# An antibody Fv against a cyanovirin-N domain-containing protein

The target is a cyanovirin-N domain-containing protein from Desulfovibrionaceae, possibly just one domain of it.

Target sequence: MYKIILTTILTLLMSAHTGLCENLCDQIYNSDLYHLCSDEPELIKNGDLRNLGMGQCNLIENENIYYYCKGDNGQIIDRNWRALADGNCHLISGDQGLYYYCKKKINKKPR

Starting antibody Fv: VH: EVQLQESGPSLVKPSQTLSLTCSVTGDSVTSGLWNWIRKFPGNKLEYMGYIDSSGNAAYNPSLESRISITRDTSKNQYYLQLNSVTTEDTATYFCARFYEDPADEYWGQGTTLTVSS VL: QAVVTQESALTTSPGETVTLTCRSSTGAITEDNIVNWVQEKPDHLFTGLIGGKNNRVPGVPARFSGSLIGDKAALTITGAQTEDEAIYFCALLYKLHFVFGGGTKLTVL

A model of the two together, with the target as the first chain:
Amino acid sequence: MYKIILTTILTLLMSAHTGLCENLCDQIYNSDLYHLCSDEPELIKNGDLRNLGMGQCNLIENENIYYYCKGDNGQIIDRNWRALADGNCHLISGDQGLYYYCKKKINKKPR
Amino acid sequence: EVQLQESGPSLVKPSQTLSLTCSVTGDSVTSGLWNWIRKFPGNKLEYMGYIDSSGNAAYNPSLESRISITRDTSKNQYYLQLNSVTTEDTATYFCARFYEDPADEYWGQGTTLTVSS
Amino acid sequence: QAVVTQESALTTSPGETVTLTCRSSTGAITEDNIVNWVQEKPDHLFTGLIGGKNNRVPGVPARFSGSLIGDKAALTITGAQTEDEAIYFCALLYKLHFVFGGGTKLTVL
């Protein structure tokens, strides 16, 4: 009884929240990050971001993006990419595209 | 202080290509989001598109088939090209810088362009 | 295609508080949306007022503020002045471009 009720309430809350978050990518200025957020990696012009979107981590030249792709968060030096990897979107500054990408990702991840 | 100034012809014939220049001082065109907006007779604004810090352009879908936005970083300028103009393209054209954080918005004075035979 | 709707005209008096609104056809405007507010005075003088997440552009008087009211973006002028008579536009960022509203003509009598 309690587990069924909790699951239903959580599903309703997640559904409402997920519905609102579907527009997060629409707020991105940077076209490459917009396409990364929208799961359109073939339209990304920046090579590293396109390889990230394609899951081709070994083709990524930027070390921070490479380690983010591999899931090796401890090796990420760049503050914004580290915040993205840790799910701390509020710590991303000076890159609104990465901020919205981060918010999109944490709203879609299971608990 | 960022300043933007539009320049280009004031009259273009139908079917020709409109070409405008925005000259920027006070910051680099590689920093921020650099936009073109036009105002029609009747006071309606239309956002046309931008070029970003990486040199990638994005456009209003209604214009995508005929618009191009480019830049020259050595001259600190960015450009609007609109192909196959008609009298419906008669407007005052503005370049503008938008940036979210900090809030940063600067407009040029505008340049009026008439499309007429 | 997104459509942004504003009041066509509003009238206020010096010293009064007036609120202009901005509504989107794509759904509720939330704190996650990017909305710009710009003032137009005669001779095509455009002045940015509010940008990003309701941040006042540097140099804009403190009487101008941006907020959310229900599902709309709002521009509030607290203690309107005669020089605030102008046309006010909002612009909503949507899929790599801004969509402008039709503008609100504010008269201060």

The site centres on target residues 26–35, where the loop I28, Y29 and N30 runs between helical segments. Target L24, K45, Q96, Y99, Y100 and K103 lie around it. Numbering is sequential along each chain and follows no antibody scheme.

Nothing here was tested in a laboratory: all structures and effects on binding are computed. Each design is compared with the parent, the best design so far.

## The loops around target Q27 and Y29

Does heavy-chain Y50->I improve recognition of the target? No, predicted recognition worsens, and the parent stays. In CDR-H2, the tyrosine packs against target Y29 and hydrogen-bonds to its backbone. Isoleucine has neither ring nor hydroxyl, which may be why this design finds no reliable pose.

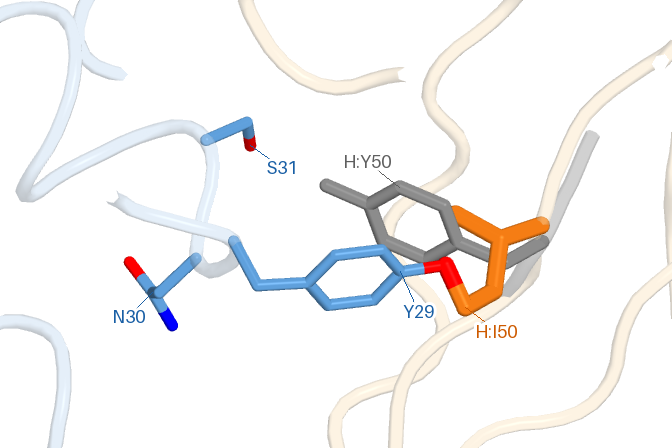
Heavy-chain Y50->I beside target Y29, N30 and S31, with the old side chain gray, the new one orange and target residues blue. Each close-up shows one of several predicted models, with close polar atoms joined by dashes; some don't hold up in repeat predictions, and the text doesn't count them.

Is light-chain I34->L likely to make the binder stickier? Yes, it is predicted to be stickier, and it becomes the parent. This CDR-L1 position keeps its backbone hydrogen bond to target Q27, while its packing moves from target Q27 and Y100 to Y29. Leucine branches farther from the backbone, which may help it reach that ring here.

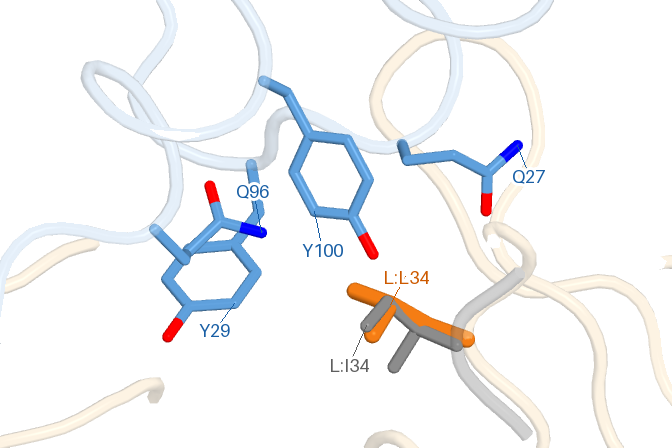
Light-chain I34->L with target Q27, Y29, Q96 and Y100.

How does heavy-chain E100->I + light-chain L93->W affect recognition? Predicted recognition improves, and both mutations are carried forward. In CDR-H3, isoleucine keeps the contact with target Y29 but drops Q96. In CDR-L3, tryptophan still packs on target Q27 and Y29 and adds a hydrogen bond to the I28 backbone, which leucine's side chain cannot make. Some contacts fade elsewhere, including that of heavy-chain D52 with target S31. This design alone cannot divide the credit.

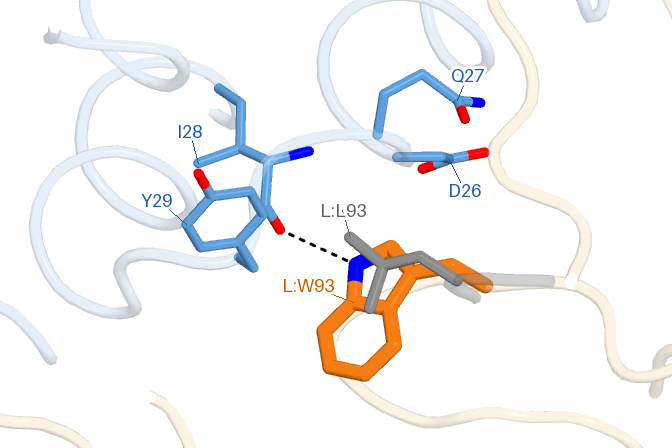
Light-chain L93->W with target D26, Q27, I28 and Y29.

If the parent acquires heavy-chain I100->Y + light-chain W93->Y, which way does binding move? Downward, by prediction, so neither is kept. The heavy-chain tyrosine touches target Y29 and Q96, and the light-chain one preserves tryptophan's contacts while also packing on I28. However, light-chain D32 loses its packing on target Y100, and light-chain L96 its packing on Y29. The new rings may unsettle their neighbours.

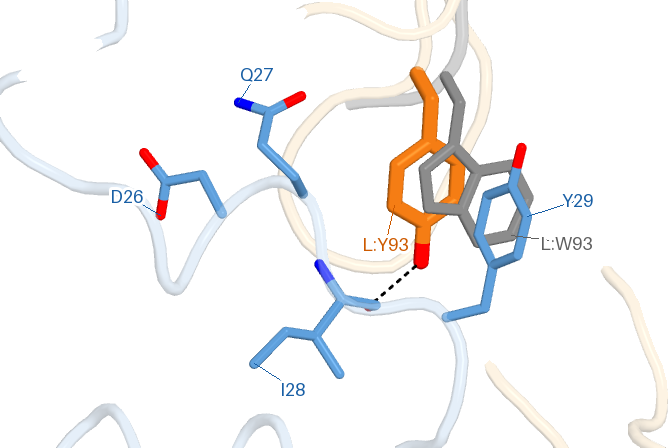
Light-chain W93->Y with target D26, Q27, I28 and Y29.

I need a binder at least as good as the parent. Does light-chain L34->V + Y94->Q clear that bar? Yes, it matches the parent in predicted binding, without replacing it. Valine keeps the backbone bond to target Q27 and touches Y29, which this parent's leucine no longer does. Glutamine, in CDR-L3, only grazes target D26, where tyrosine packs. Either both changes matter little or they cancel.

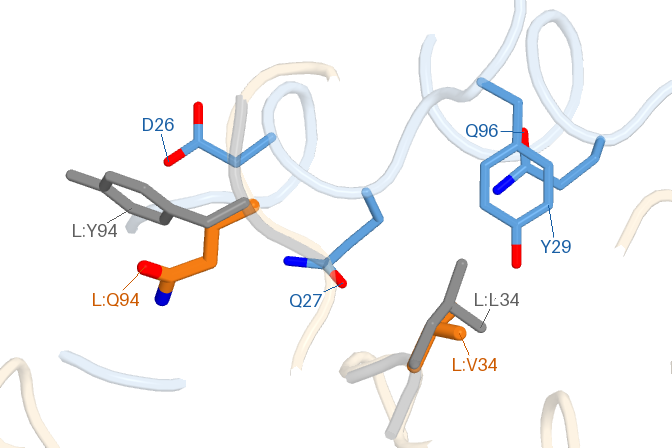
Light-chain L34->V + Y94->Q with target D26, Q27, Y29 and Q96.

## CDR-L1 and CDR-H2

My colleague thinks light-chain N33->H binds more poorly than the parent. Is that true? No, it is predicted to bind more strongly and becomes the parent. The CDR-L1 asparagine by now has little contact with target Q27, whereas histidine packs against it. A flat, polar ring plausibly offers the glutamine a broader surface.

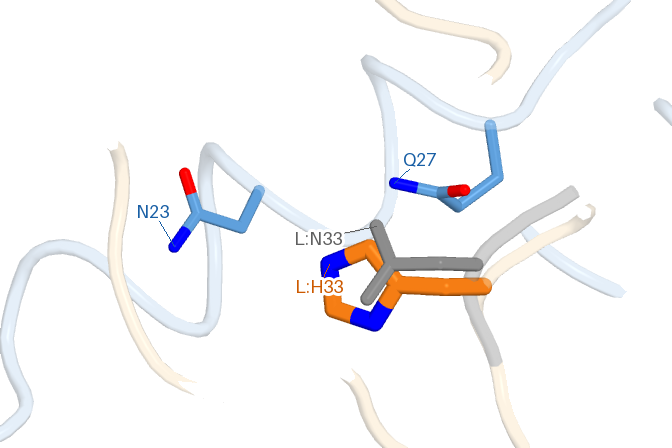
Light-chain N33->H with target N23 and Q27.

Does heavy-chain D52->E confer better recognition? Yes, predicted recognition improves, and the mutation is kept. The CDR-H2 aspartate has no steady contact, but glutamate hydrogen-bonds to the side chain and backbone of target S31. Heavy-chain N56 also gains a bond to that serine. The charge is unchanged, so the extra reach probably explains the gain.

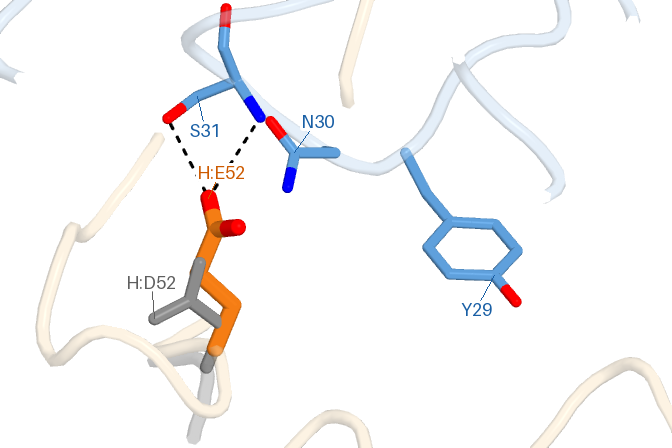
Heavy-chain D52->E with target Y29, N30 and S31.

Is light-chain L34->I likely to make the binder stickier? No, predicted binding is about the same, and leucine stays. Here leucine only brushes target Q27, Y29, Q96 and Y100. Isoleucine restores the backbone bond to Q27, while light-chain D32 loses its packing on target Y100. Leucine's earlier advantage seems to depend on its surroundings.

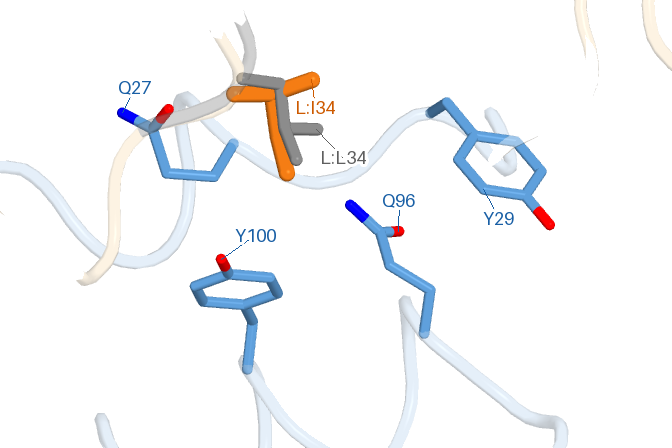
Light-chain L34->I with target Q27, Y29, Q96 and Y100.

## From target Y29 to Y34 and K45

What does heavy-chain L33->I + light-chain L96->Q do to recognition? Predicted recognition suffers badly, and the parent stands. Its heavy-chain leucine, in CDR-H1, packs on target Y29, and its light-chain leucine, in CDR-L3, on Y29, S31 and Y34. Reshaping one and making the other polar leaves no dependable pose. Either could spoil the fit against these rings.

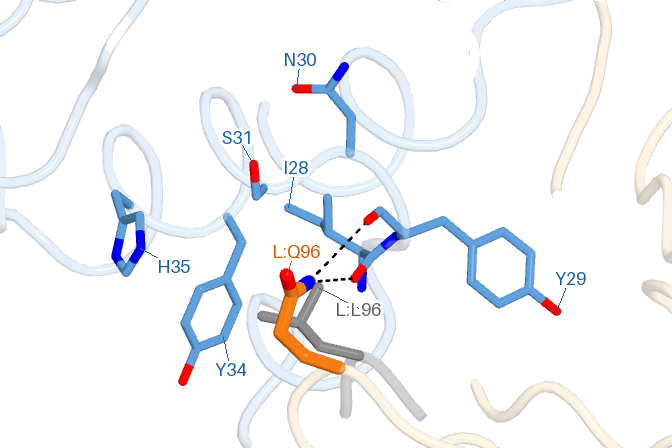
Light-chain L96->Q with target I28, Y29, N30, S31, Y34 and H35.

Suppose the parent takes on heavy-chain E52->D + N56->D: where does binding go? Sharply downward in the prediction, so both are dropped. The shorter acid at position 52 loses its hold on target S31. At position 56, hydrogen bonds to target S31 and D32 give way to a salt bridge with K45, but the new negative charge sits close to target D32. Repulsion and lost hydrogen bonds probably outweigh the bridge.

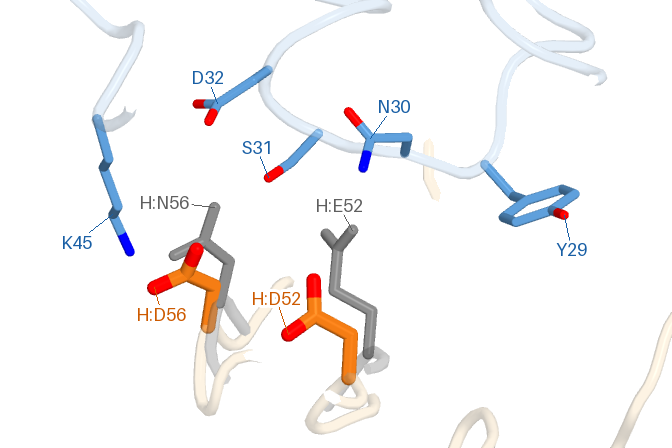
Heavy-chain E52->D + N56->D with target Y29, N30, S31, D32 and K45.

Is heavy-chain N56->H + light-chain K95->H at least as good as the parent? No, its predicted binding falls far short, and it is set aside. The parent's asparagine bonds to target S31 and D32 and touches K45. Its CDR-L3 lysine pairs backbone to backbone with target D26 and packs on D26 and Y34. With the histidines, no trustworthy pose emerges. A rigid ring may fit poorly at either position.

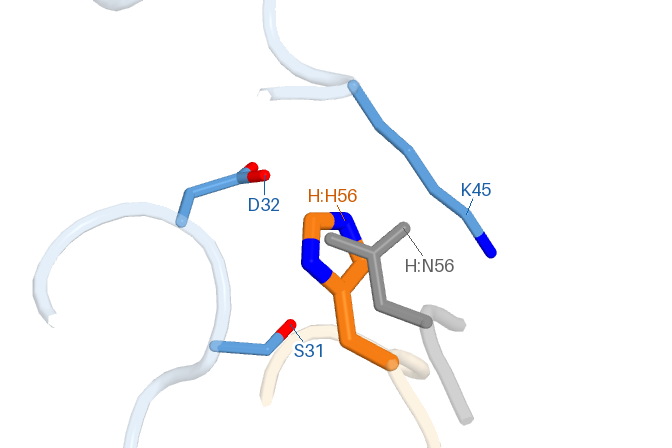
Heavy-chain N56->H with target S31, D32 and K45.

Is my colleague right that heavy-chain I100->R + light-chain L96->I binds more poorly? Yes, predicted binding is far weaker, and the parent remains. Arginine brings a long, positive side chain to where isoleucine meets target Y29. The light-chain mutation moves the branch point of a residue lying against target Y29, S31 and Y34. No reliable pose results, so the cause is unresolved.

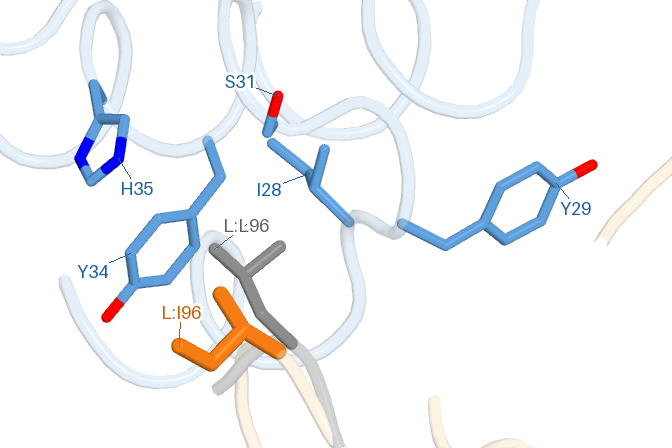
Light-chain L96->I, laid onto the parent's pose, with target I28, Y29, S31, Y34 and H35.

Does heavy-chain L33->K improve recognition? No, predicted recognition worsens, and leucine is retained. Lysine still packs on target Y29 and adds a hydrogen bond to its backbone. Yet heavy-chain Y50 loses its own bond to that backbone, and heavy-chain E52 and N56 lose bonds to target S31. The new donor appears to disrupt the CDR-H2 network.

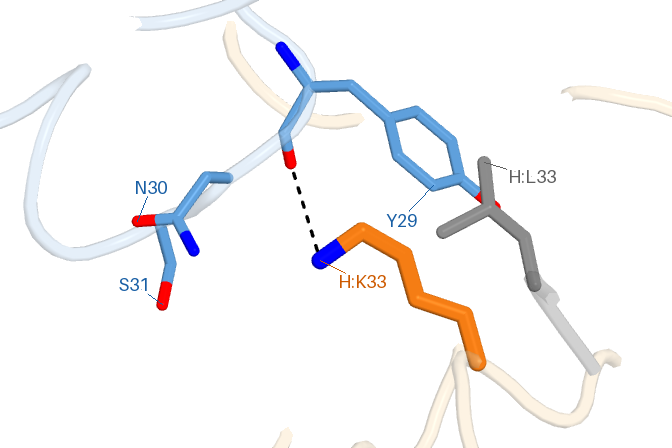
Heavy-chain L33->K with target Y29, N30 and S31.

## CDR-H3 and CDR-L3

Is heavy-chain I100->E + light-chain Y94->R likely to give a stickier binder? Yes, it is predicted to be stickier, and it is the new parent. Glutamate, the starting residue, packs on target Y29 as isoleucine does. Arginine keeps the packing on target D26 and adds a salt bridge to it. Heavy-chain E52 gains a bond to target N30, and light-chain L34 packs on Q27 and Y29, though light-chain L96 leaves Y29. The salt bridge is an appealing explanation, but neither mutation is tested alone.

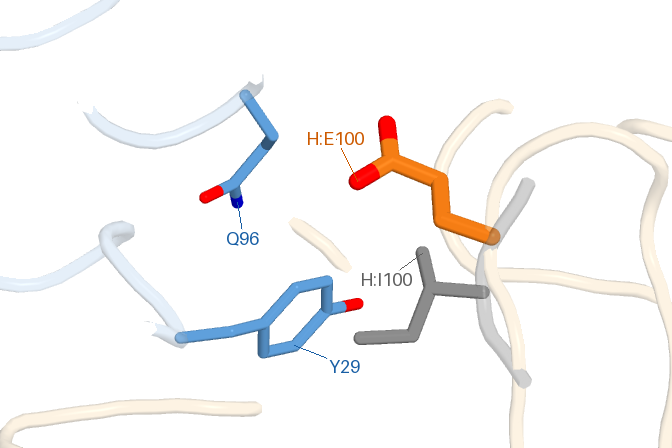
Heavy-chain I100->E with target Y29 and Q96.

Can you help me understand how light-chain W93->L affects recognition? Predicted recognition suffers greatly, so tryptophan stays. Leucine still packs on target Q27 and Y29, but the bond to the I28 backbone disappears. So do the bonds from heavy-chain E52 to target N30 and from light-chain K53 to target Y100. This suggests that tryptophan also drives the earlier gain from the pair that introduces it.

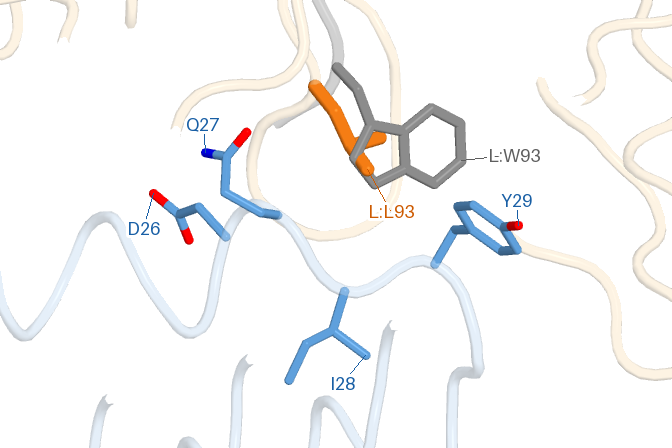
Light-chain W93->L with target D26, Q27, I28 and Y29.

Were the parent to acquire light-chain L96->S, which way would binding move? Steeply downward, as modelled, and the mutation is discarded. Leucine packs on target S31 and Y34, while the serine design has no credible pose. A small, polar side chain probably leaves that surface uncovered. The paired designs with glutamine or isoleucine here are also consistent with a need for leucine's shape.

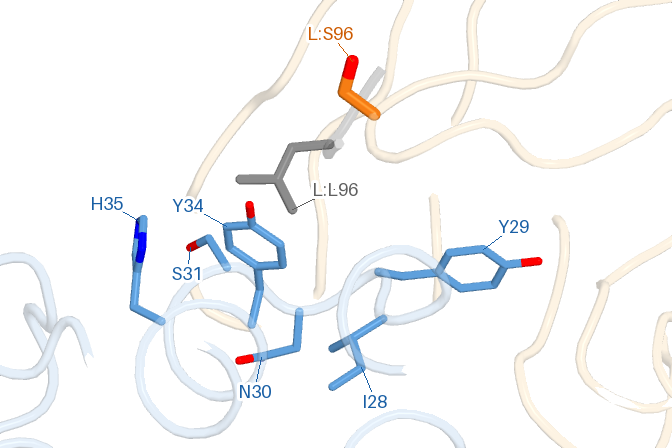
Light-chain L96->S with target I28, Y29, N30, S31, Y34 and H35.

Does light-chain W93->Y at least match the parent? No, it falls far short in predicted binding and is not kept. Tyrosine retains the packing on target Q27 and Y29 and the bond to the I28 backbone, and it adds packing on I28. However, heavy-chain E52 loses its hydrogen bonds to target N30 and S31. The backbone bond alone seems insufficient, and tryptophan's larger ring may hold the target loop where the heavy chain can reach it.

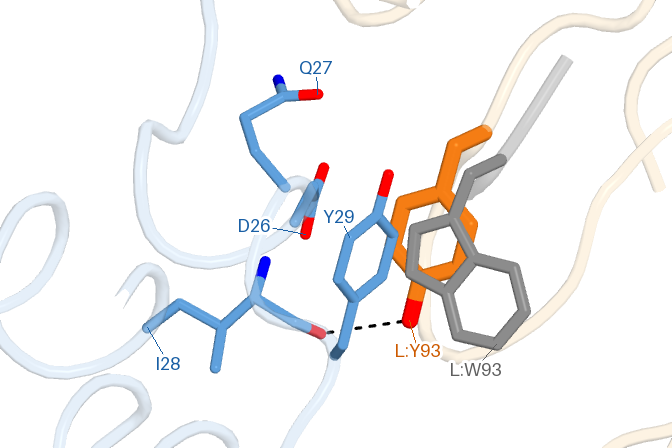
Light-chain W93->Y with target D26, Q27, I28 and Y29.

Does light-chain H33->Q + K95->I bind more poorly, as my colleague believes? Yes, predicted binding is much weaker, and the parent holds. Glutamine still packs on target Q27, and isoleucine keeps lysine's contacts with D26 and Y34. Elsewhere, heavy-chain E52 stops packing on target N30, and light-chain K53 loses its bond to Y100. Removing a positive charge near target D26 may matter, but the contacts do not explain so large a drop.

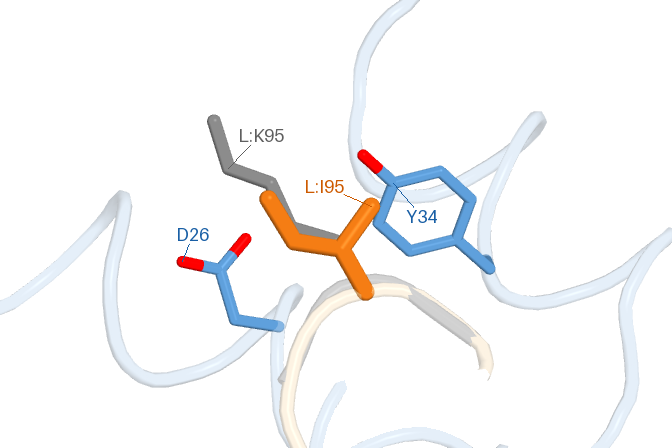
Light-chain K95->I with target D26 and Y34.

## What this target wants

The best design carries heavy-chain D52->E and light-chain N33->H + I34->L + L93->W + Y94->R, with heavy-chain position 100 back at glutamate. It is predicted to bind far better than the start, with a confidently modelled interface.

Best design: VH: EVQLQESGPSLVKPSQTLSLTCSVTGDSVTSGLWNWIRKFPGNKLEYMGYIESSGNAAYNPSLESRISITRDTSKNQYYLQLNSVTTEDTATYFCARFYEDPADEYWGQGTTLTVSS VL: QAVVTQESALTTSPGETVTLTCRSSTGAITEDHLVNWVQEKPDHLFTGLIGGKNNRVPGVPARFSGSLIGDKAALTITGAQTEDEAIYFCALWRKLHFVFGGGTKLTVL

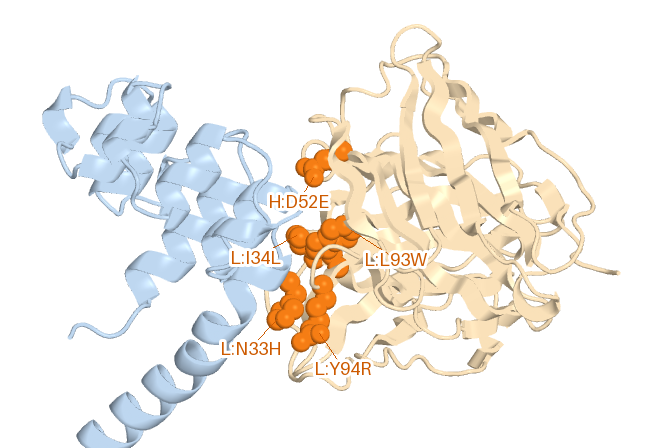
The final complex, with the target pale blue, the binder pale orange and side chains that differ from the start as orange spheres.

The predictions favor close packing around target Q27 and Y29, with hydrogen bonds to the nearby backbone. Light-chain W93 supplies both, and neither leucine nor tyrosine replaces it. Heavy-chain Y50 offers a hydroxyl to the Y29 backbone, heavy-chain L33 packs on that residue, and light-chain H33 lays a ring against Q27. Light-chain L96 provides a nonpolar cover for target S31 and Y34. Light-chain position 34 is more forgiving among branched nonpolar residues.

At the polar edges, the predictions favor glutamate's reach at heavy-chain 52, toward target N30 and S31, and neutral asparagine at heavy-chain 56, beside target D32. Positive light-chain R94 and K95 appear to suit target D26, although the evidence for positions 56, 94 and 95 comes from paired mutations. Light-chain D32 pairs with target K103 in both the starting and best designs, and is never varied.

The predictions argue against shortening heavy-chain E52, removing the Y50 side chain's ring and hydroxyl, shrinking light-chain W93 or L96, placing lysine at heavy-chain 33 and, less certainly, putting an acid beside target D32. A new contact seems to help little when it costs the hydrogen bonds between CDR-H2 and target residues 29–32.